A tryptophan on a helix is the landmark of this site, with leucines and a valine nearby and charged residues around them. It belongs to a DeoR family transcriptional regulator from Streptomyces, possibly just one domain of the protein. Our binder is a nanobody, numbered sequentially along its chain. Every structure and outcome here is computed, and nothing has been measured.

Target: MTREERWRRLLDLLVERDGLEVEAAAEALGVSAATIRRDLDRLAEQQLLVRTRGGAVPHGVSYELPLRYRTS

Starting nanobody: QVQLVESGGGLVQTGDSLRLSCAASGRTSSITAMGWFRQAPGKERELVAAIILIIGHEYYADFAKGRFTISRDNAKNMLYLRMSSLKPEDTAVYYCAAMKNFRRLSGAENYDYWGQGTQVTVSS

Predicted starting complex, target first:
């Protein structure tokens, strides 16, 4: 699996699932967690995603509602 | 700030080919994907094809597969759509669009920058 194909599959997972976790992506793609972490770091540098502690999320997706969304 | 300018539209016959061009200018380094949308009268804009710039992955709507080819010239900041085997149902205004933050390619709401559009009319 080329780096380009792996990155495409990571971006597909990211968008389909509104995020991804390193360990689940490593298992799904059959590569090491270290490889996934390096890939996610490079994709974040290219502004294709936002890193989280254990994975990544798309830009503009909230895993938790910020206080500004809760009420008026 | 990114500006997009389409060209190459026009009137053609069924079965003809046509190449659309989109010139991108401004702060284009912030763009993660570009695409072509089309809108026929009375319909919503729909994705025709898109490309994820850093990896070069091309995505096509089902109606475009096998007939249309998206391509990009990185040095010139140009996006192209080569359309072949054109049909009357391809008649629409074609728009170039660009996405800052990567999201689902088929969602028009995810694109931040749009051109003015270029009319393609395919006669029988």
């Amino acid at each position: 699996m080329t780096r380009e194909e792996r990155w495409r599959r990571l971006l597909d997972l990211l968008v389909e699932r509104d995020g991804l976790e390193v360990e689940a992506a490593a298992e799904a793609l059959g590569v090491s967690a270290a490889t996934i972490r390096r890939d996610l770091d490079r994709l974040a540098e290219q502004q294709l995603l936002v890193r989280t502690r254990g994975g990544a999320v798309p830009h503009g997706v909230s895993y938790e509602l910020p206080l500004r969304y809760r009420t008026s | 700030q990114v500006q997009l300018v389409e060209s190459g539209g026009g009137l053609v016959q069924t079965g003809d080919s046509l190449r659309l061009s989109c010139a991108a200018s401004g702060r284009t380094s912030s763009i993660t994907a570009m695409g072509w949308f089309r809108q026929a009268p009375g319909k919503e804009r729909e994705l025709v094809a898109a490309i994820i710039l850093i990896i070069g992955h091309e995505y096509y709507a089902d109606f475009a597969k096998g007939r249309f080819t998206i391509s990009r010239d990185n040095a010139k900041n140009m996006l192209y759509l080569r359309m072949s085997s054109l049909k009357p149902e391809d008649t629409a205004v074609y728009y170039c669009a660009a996405m800052k933050n990567f999201r689902r390619l088929s969602g028009a709401e995810n694109y931040d920058y749009w051109g003015q559009g270029t009319q393609v009319t395919v006669s029988s």

The starting design is our first lead. Its CDR2 loop lays I54, I55 and H57 across the target's W7, R8, Q46 and L48, while CDR1 adds T32 against L48. In CDR3, F102 meets the target's L11, V15 and L48, R104 touches V15, and N101 and R103 reach H59. All mutations are in the binder.

What consequence would you predict for target engagement from I55V and N101R?

Result: Probably weaker engagement, so the start remains the current lead. I55 rests on the target's W7 and R8, and N101 on its H59. With a shorter side chain at 55 and a longer, charged one at 101, the model cannot place the binder reliably. Either mutation could be responsible.

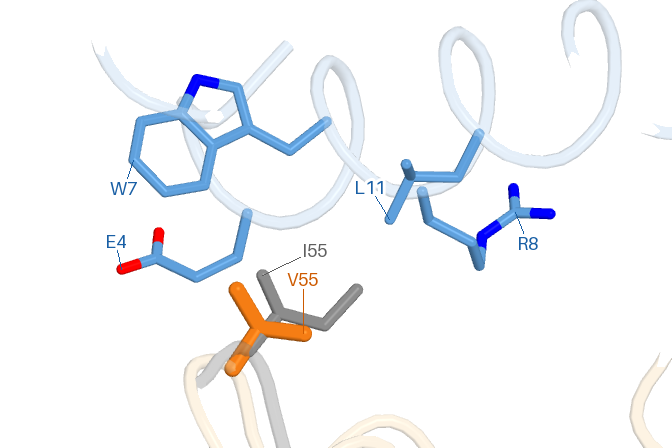
I55V overlaid on the earlier pose near target E4, W7, R8 and L11, with the old side chain gray, the new one orange and target residues blue. Only one of the repeated predictions is pictured each time, with dashes for its possible hydrogen bonds; the text goes by what most predictions agree on, which may be fewer bonds.

What do I31L and N101R do to affinity?

Result: They reduce predicted affinity and are dropped. I31 in CDR1 has no consistent target contact, so the obvious change is the arginine beside target H59. The pose is uncertain, though, and offers no new contacts to test that idea.

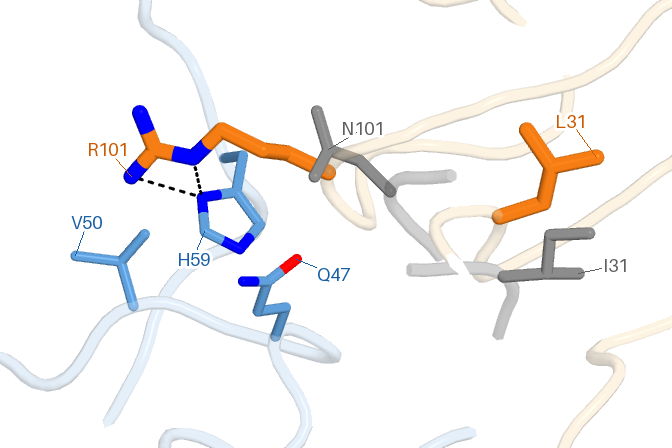
N101R and I31L, with target Q47, V50 and H59.

Do S30Y and N101I make this a weaker binder?

Result: Yes, the prediction is weaker, and the lead stands. S30 in CDR1 makes no lasting contact, while isoleucine removes the polar amide next to target H59. No dependable pose emerges to explain the loss.

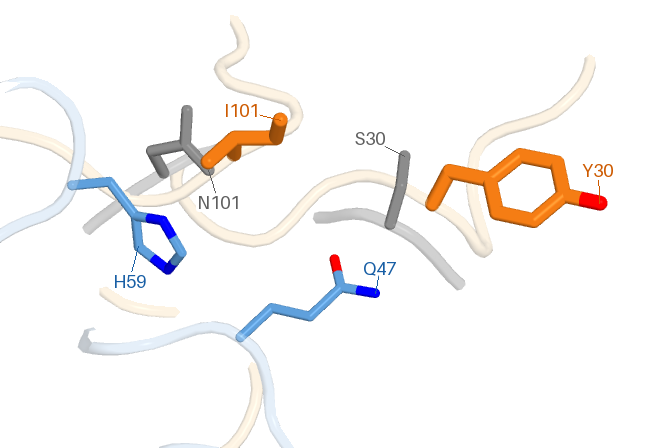
N101I and S30Y, with target Q47 and H59.

Would I54L and H57N strengthen the binder's grip?

Result: Yes, the modelled grip is far stronger, and this design becomes the current lead. L54 keeps the contacts with target Q46 and L48 and adds W7. Where H57 only leaned on target R8, N57 also hydrogen bonds to its backbone and to D12. A small amide that can both donate and accept hydrogen bonds plausibly suits this polar stretch of helix.

The pose shifts too. Binder I55 gains target L11 and a backbone hydrogen bond to R8, and binder Y59 bonds to D12. Meanwhile F102 leaves target L11, and R103 loses its bond to the H59 backbone. The credit belongs to the pair of mutations.

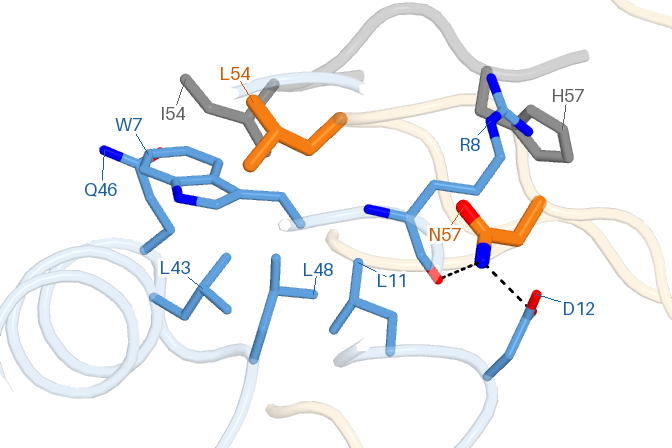
I54L and H57N, with target W7, R8, L11, D12, Q46 and L48.

How would you expect I52H and G56K to affect engagement?

Result: Probably far weaker engagement, so neither is kept. In CDR2, I52 sits against target L11 and G56 just grazes R8. The variant has no trustworthy pose, perhaps because it puts a polar ring against a leucine and a positive charge beside an arginine.

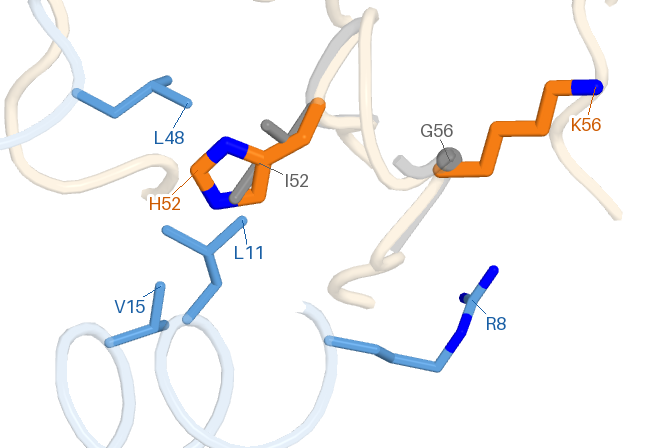
I52H and G56K overlaid on the earlier pose, with target R8, L11, V15 and L48.

What happens to affinity with L54N, I55V and N101Y?

Result: Predicted affinity falls sharply, and the lead is unchanged. Binder L54 and I55 together cover the target's W7, R8, L11, Q46 and L48. Making one polar and the other smaller could weaken that cover, though the bulky tyrosine near target H59 may also matter. The model settles on no clear arrangement.

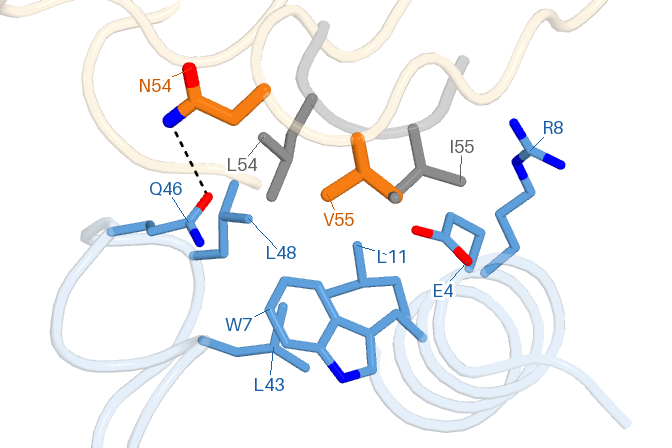
I55V and L54N, with target W7, R8, L11, Q46 and L48.

Do I31L and N101R weaken binding when added to the current lead?

Result: No, binding is predicted to be stronger, and both are carried forward. L31 still has no regular target contact, and R101 lies against target H59 as asparagine did, so the contacts do not explain the gain. This same pair hurt the starting design. Its effect depends on the background, possibly through the pose that came with L54 and N57.

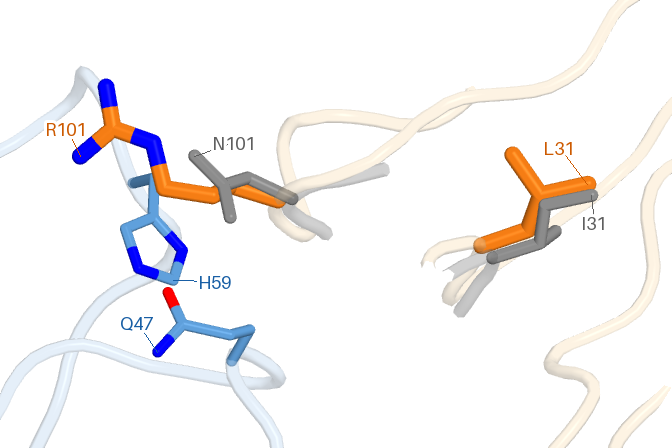
N101R and I31L, with target Q47 and H59.

Would I52W and N57Y tighten the grip?

Result: No, the modelled grip is much weaker, and both are discarded. Large aromatics replace the isoleucine on target L11 and the asparagine bonded to R8 and D12. The binder's position becomes uncertain, which may reflect crowding against the helix or the loss of the amide.

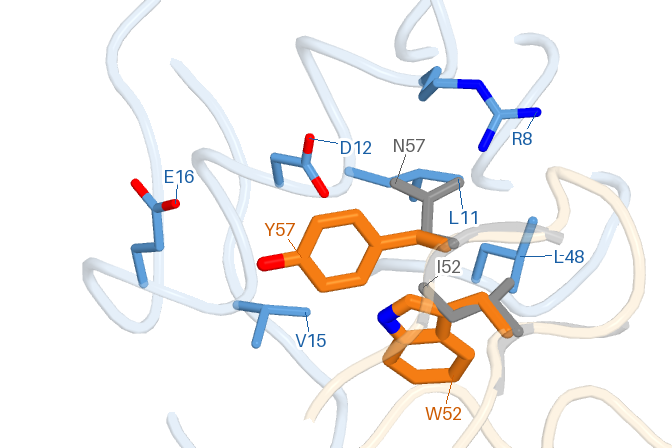
N57Y and I52W overlaid on the earlier pose, with target R8, L11, D12 and V15.

What would you predict for engagement with I52M, Y59E and L105S?

Result: Probably much weaker engagement, with no change of lead. Binder I52 touches target L11, Y59 bonds to D12 and touches V15, and L105 in CDR3 also covers V15. No reliable pose survives. Glutamate could repel D12, and serine offers the valine little nonpolar surface.

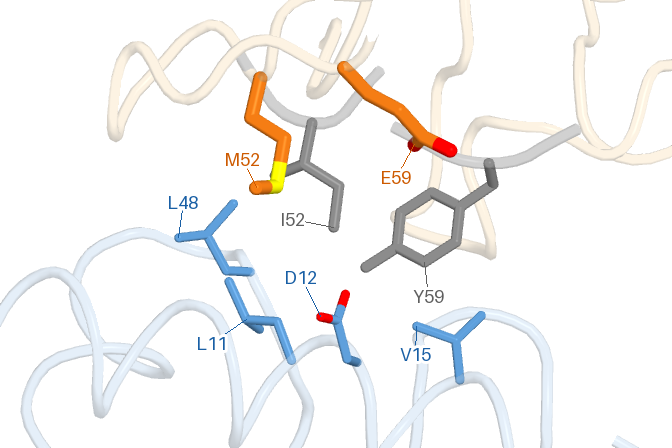
I52M and Y59E, with target L11, D12, V15 and L48.

What do N57H and R101K do to affinity?

Result: They greatly reduce predicted affinity and are left behind. Lysine keeps the positive charge near target H59, while histidine replaces the amide bonded to R8 and D12. The model cannot seat this variant convincingly. Histidine made neither bond in the starting design, which makes it a suspect, but lysine is not cleared.

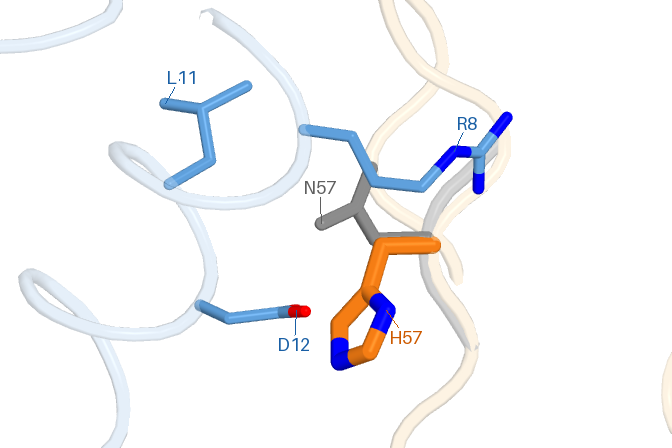
N57H overlaid on the earlier pose, with target R8, L11 and D12.

Is the binder weaker with L54I and R101G?

Result: Yes, far weaker in the prediction, so the lead holds. Isoleucine branches closer to the backbone than leucine and may fit less well among target W7, Q46 and L48. Glycine removes the side chain resting on target H59. With the pose unresolved, we cannot separate the two effects.

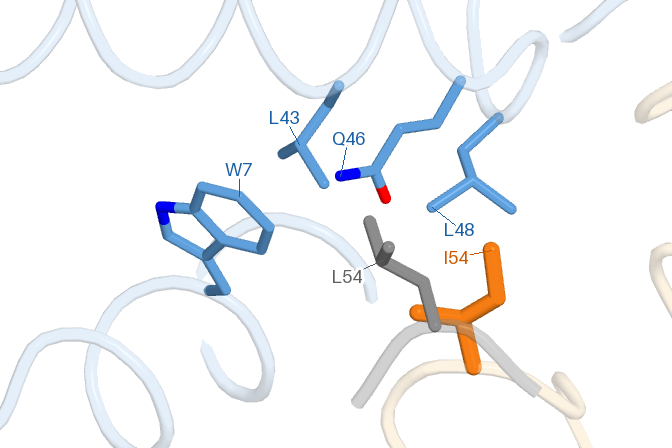
L54I, with target W7, L43, Q46 and L48.

Would N57F and L105N give a firmer hold?

Result: No, the computed hold is far weaker, and neither stays. Phenylalanine cannot reproduce the amide's hydrogen bonds to target R8 and D12, and asparagine brings a polar group to target V15. Both look like chemical mismatches, although there is no firm pose to confirm it.

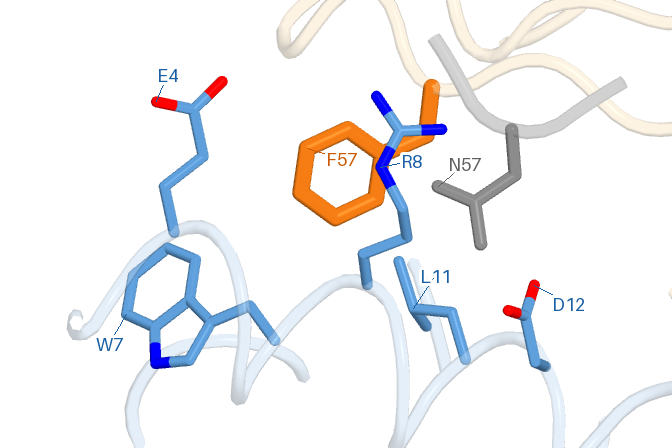
N57F, with target W7, R8, L11 and D12.

What effect on engagement would you expect from F102L and R104S?

Result: Probably far weaker engagement, and we keep the current lead. F102 spans target L14, V15 and L48. Leucine retains L48 and the backbone-to-backbone hydrogen bonds with Q47 and H59, but loses L14 and V15. Serine also gives up the salt bridge from R104 to target D18. Shorter side chains seem unable to reach these partners.

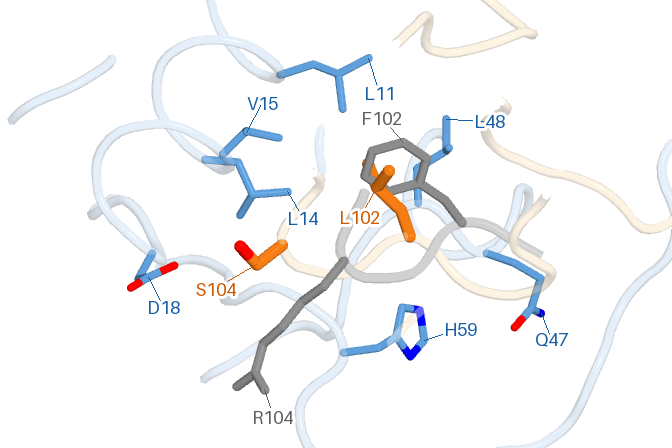
F102L and R104S, with target L14, V15, D18, Q47, L48 and H59.

How do I55L, R103G and A108P change affinity?

Result: They raise predicted affinity, giving a new current lead. L55 keeps the contacts with target W7, R8 and L11, though the backbone hydrogen bond to R8 goes. R103 lay against target H59, whereas G103 only brushes P58 and H59. Position 108 has no stable contact before or after, and binder L54 slips away from W7 and Q46. These contacts do not account for the improvement. Glycine and proline might favor a useful CDR3 shape, but that is conjecture.

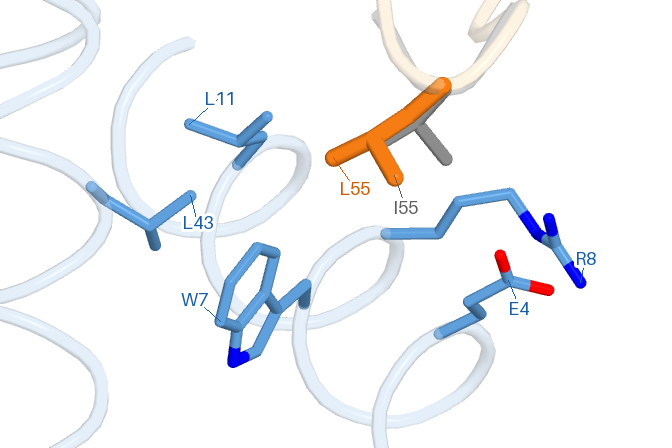
I55L, with target E4, W7, R8, L11 and L43.

Do G103R and R104S make a weaker binder?

Result: Yes, predicted binding is weaker, so both are set aside. R103 returns to target H59, but S104 loses the salt bridge to D18 and hardly reaches it or P58. In CDR2, L54 regains target W7, and L55 trades L11 for E4. Both designs containing R104S fare worse, which suggests the salt bridge matters, although neither tests it alone.

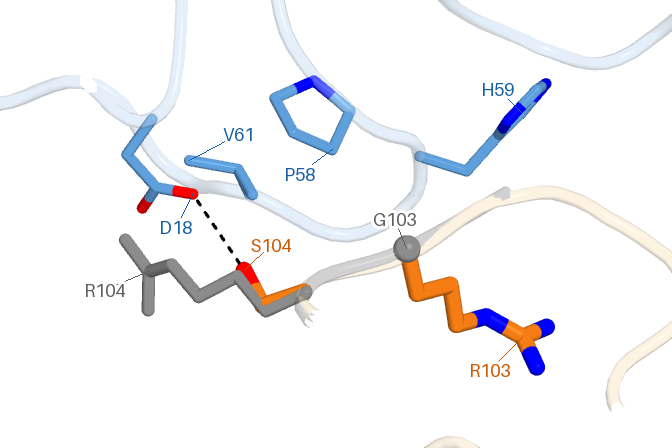
R104S and G103R, with target D18, P58, H59 and V61.

Would T32H and L54F strengthen the grip?

Result: No, the modelled grip weakens greatly, and the lead stays. H32 keeps threonine's contacts with target Q47 and L48 and adds a hydrogen bond to the Q46 backbone. F54 extends from L48 to W7 and Q46. The added contacts do not explain the loss, though the larger rings might strain the fit.

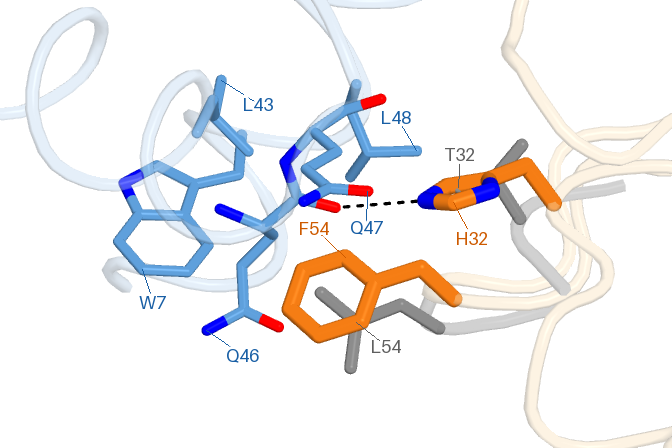
T32H and L54F, with target W7, Q46, Q47 and L48.

The best design overall carries I31L, I54L, I55L, H57N, N101R, R103G and A108P. It is predicted to bind far better than the start, and its interface is modelled with confidence.

Final nanobody: QVQLVESGGGLVQTGDSLRLSCAASGRTSSLTAMGWFRQAPGKERELVAAIILLLGNEYYADFAKGRFTISRDNAKNMLYLRMSSLKPEDTAVYYCAAMKRFGRLSGPENYDYWGQGTQVTVSS

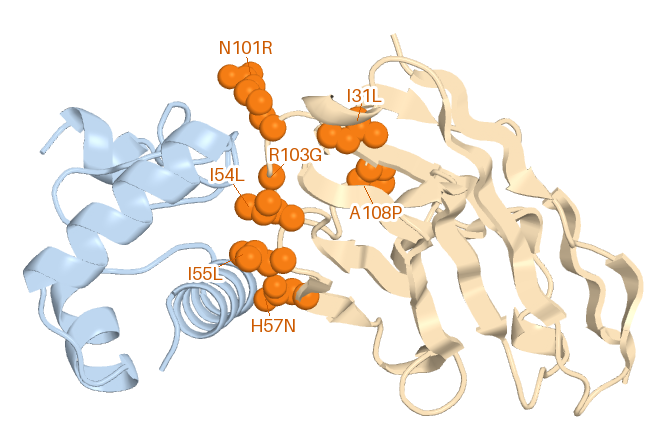
The whole final complex, with the target pale blue, the binder pale orange and side chains that differ from the start as orange spheres.

So what does this target want? Since mutations always came in groups, the lessons are inferences. In CDR2, the predictions favor aliphatic side chains: I52 on target L11, L54 on L48, and L55 across W7, R8 and L11. Beside them they favor a small amide at 57, bonded to the target's R8 backbone and D12, with binder Y59 also bonding to D12 and covering V15.

In CDR3, they favor an aromatic F102 across target L14, V15 and L48, with its backbone bonded to Q47 and H59. Positively charged R104 pairs with target D18, and nonpolar L105 covers V15. Once L54 and N57 are present, R101 is well accommodated against target Q47 and H59, and 103 needs no side chain. In CDR1, the small T32 serves against target Q47 and L48.

The predictions argue against rings at 32, 52, 54 or 57, lysine at 56, an acid at 59, polar residues at 54 or 105, and shorter side chains at 55, 102 or 104.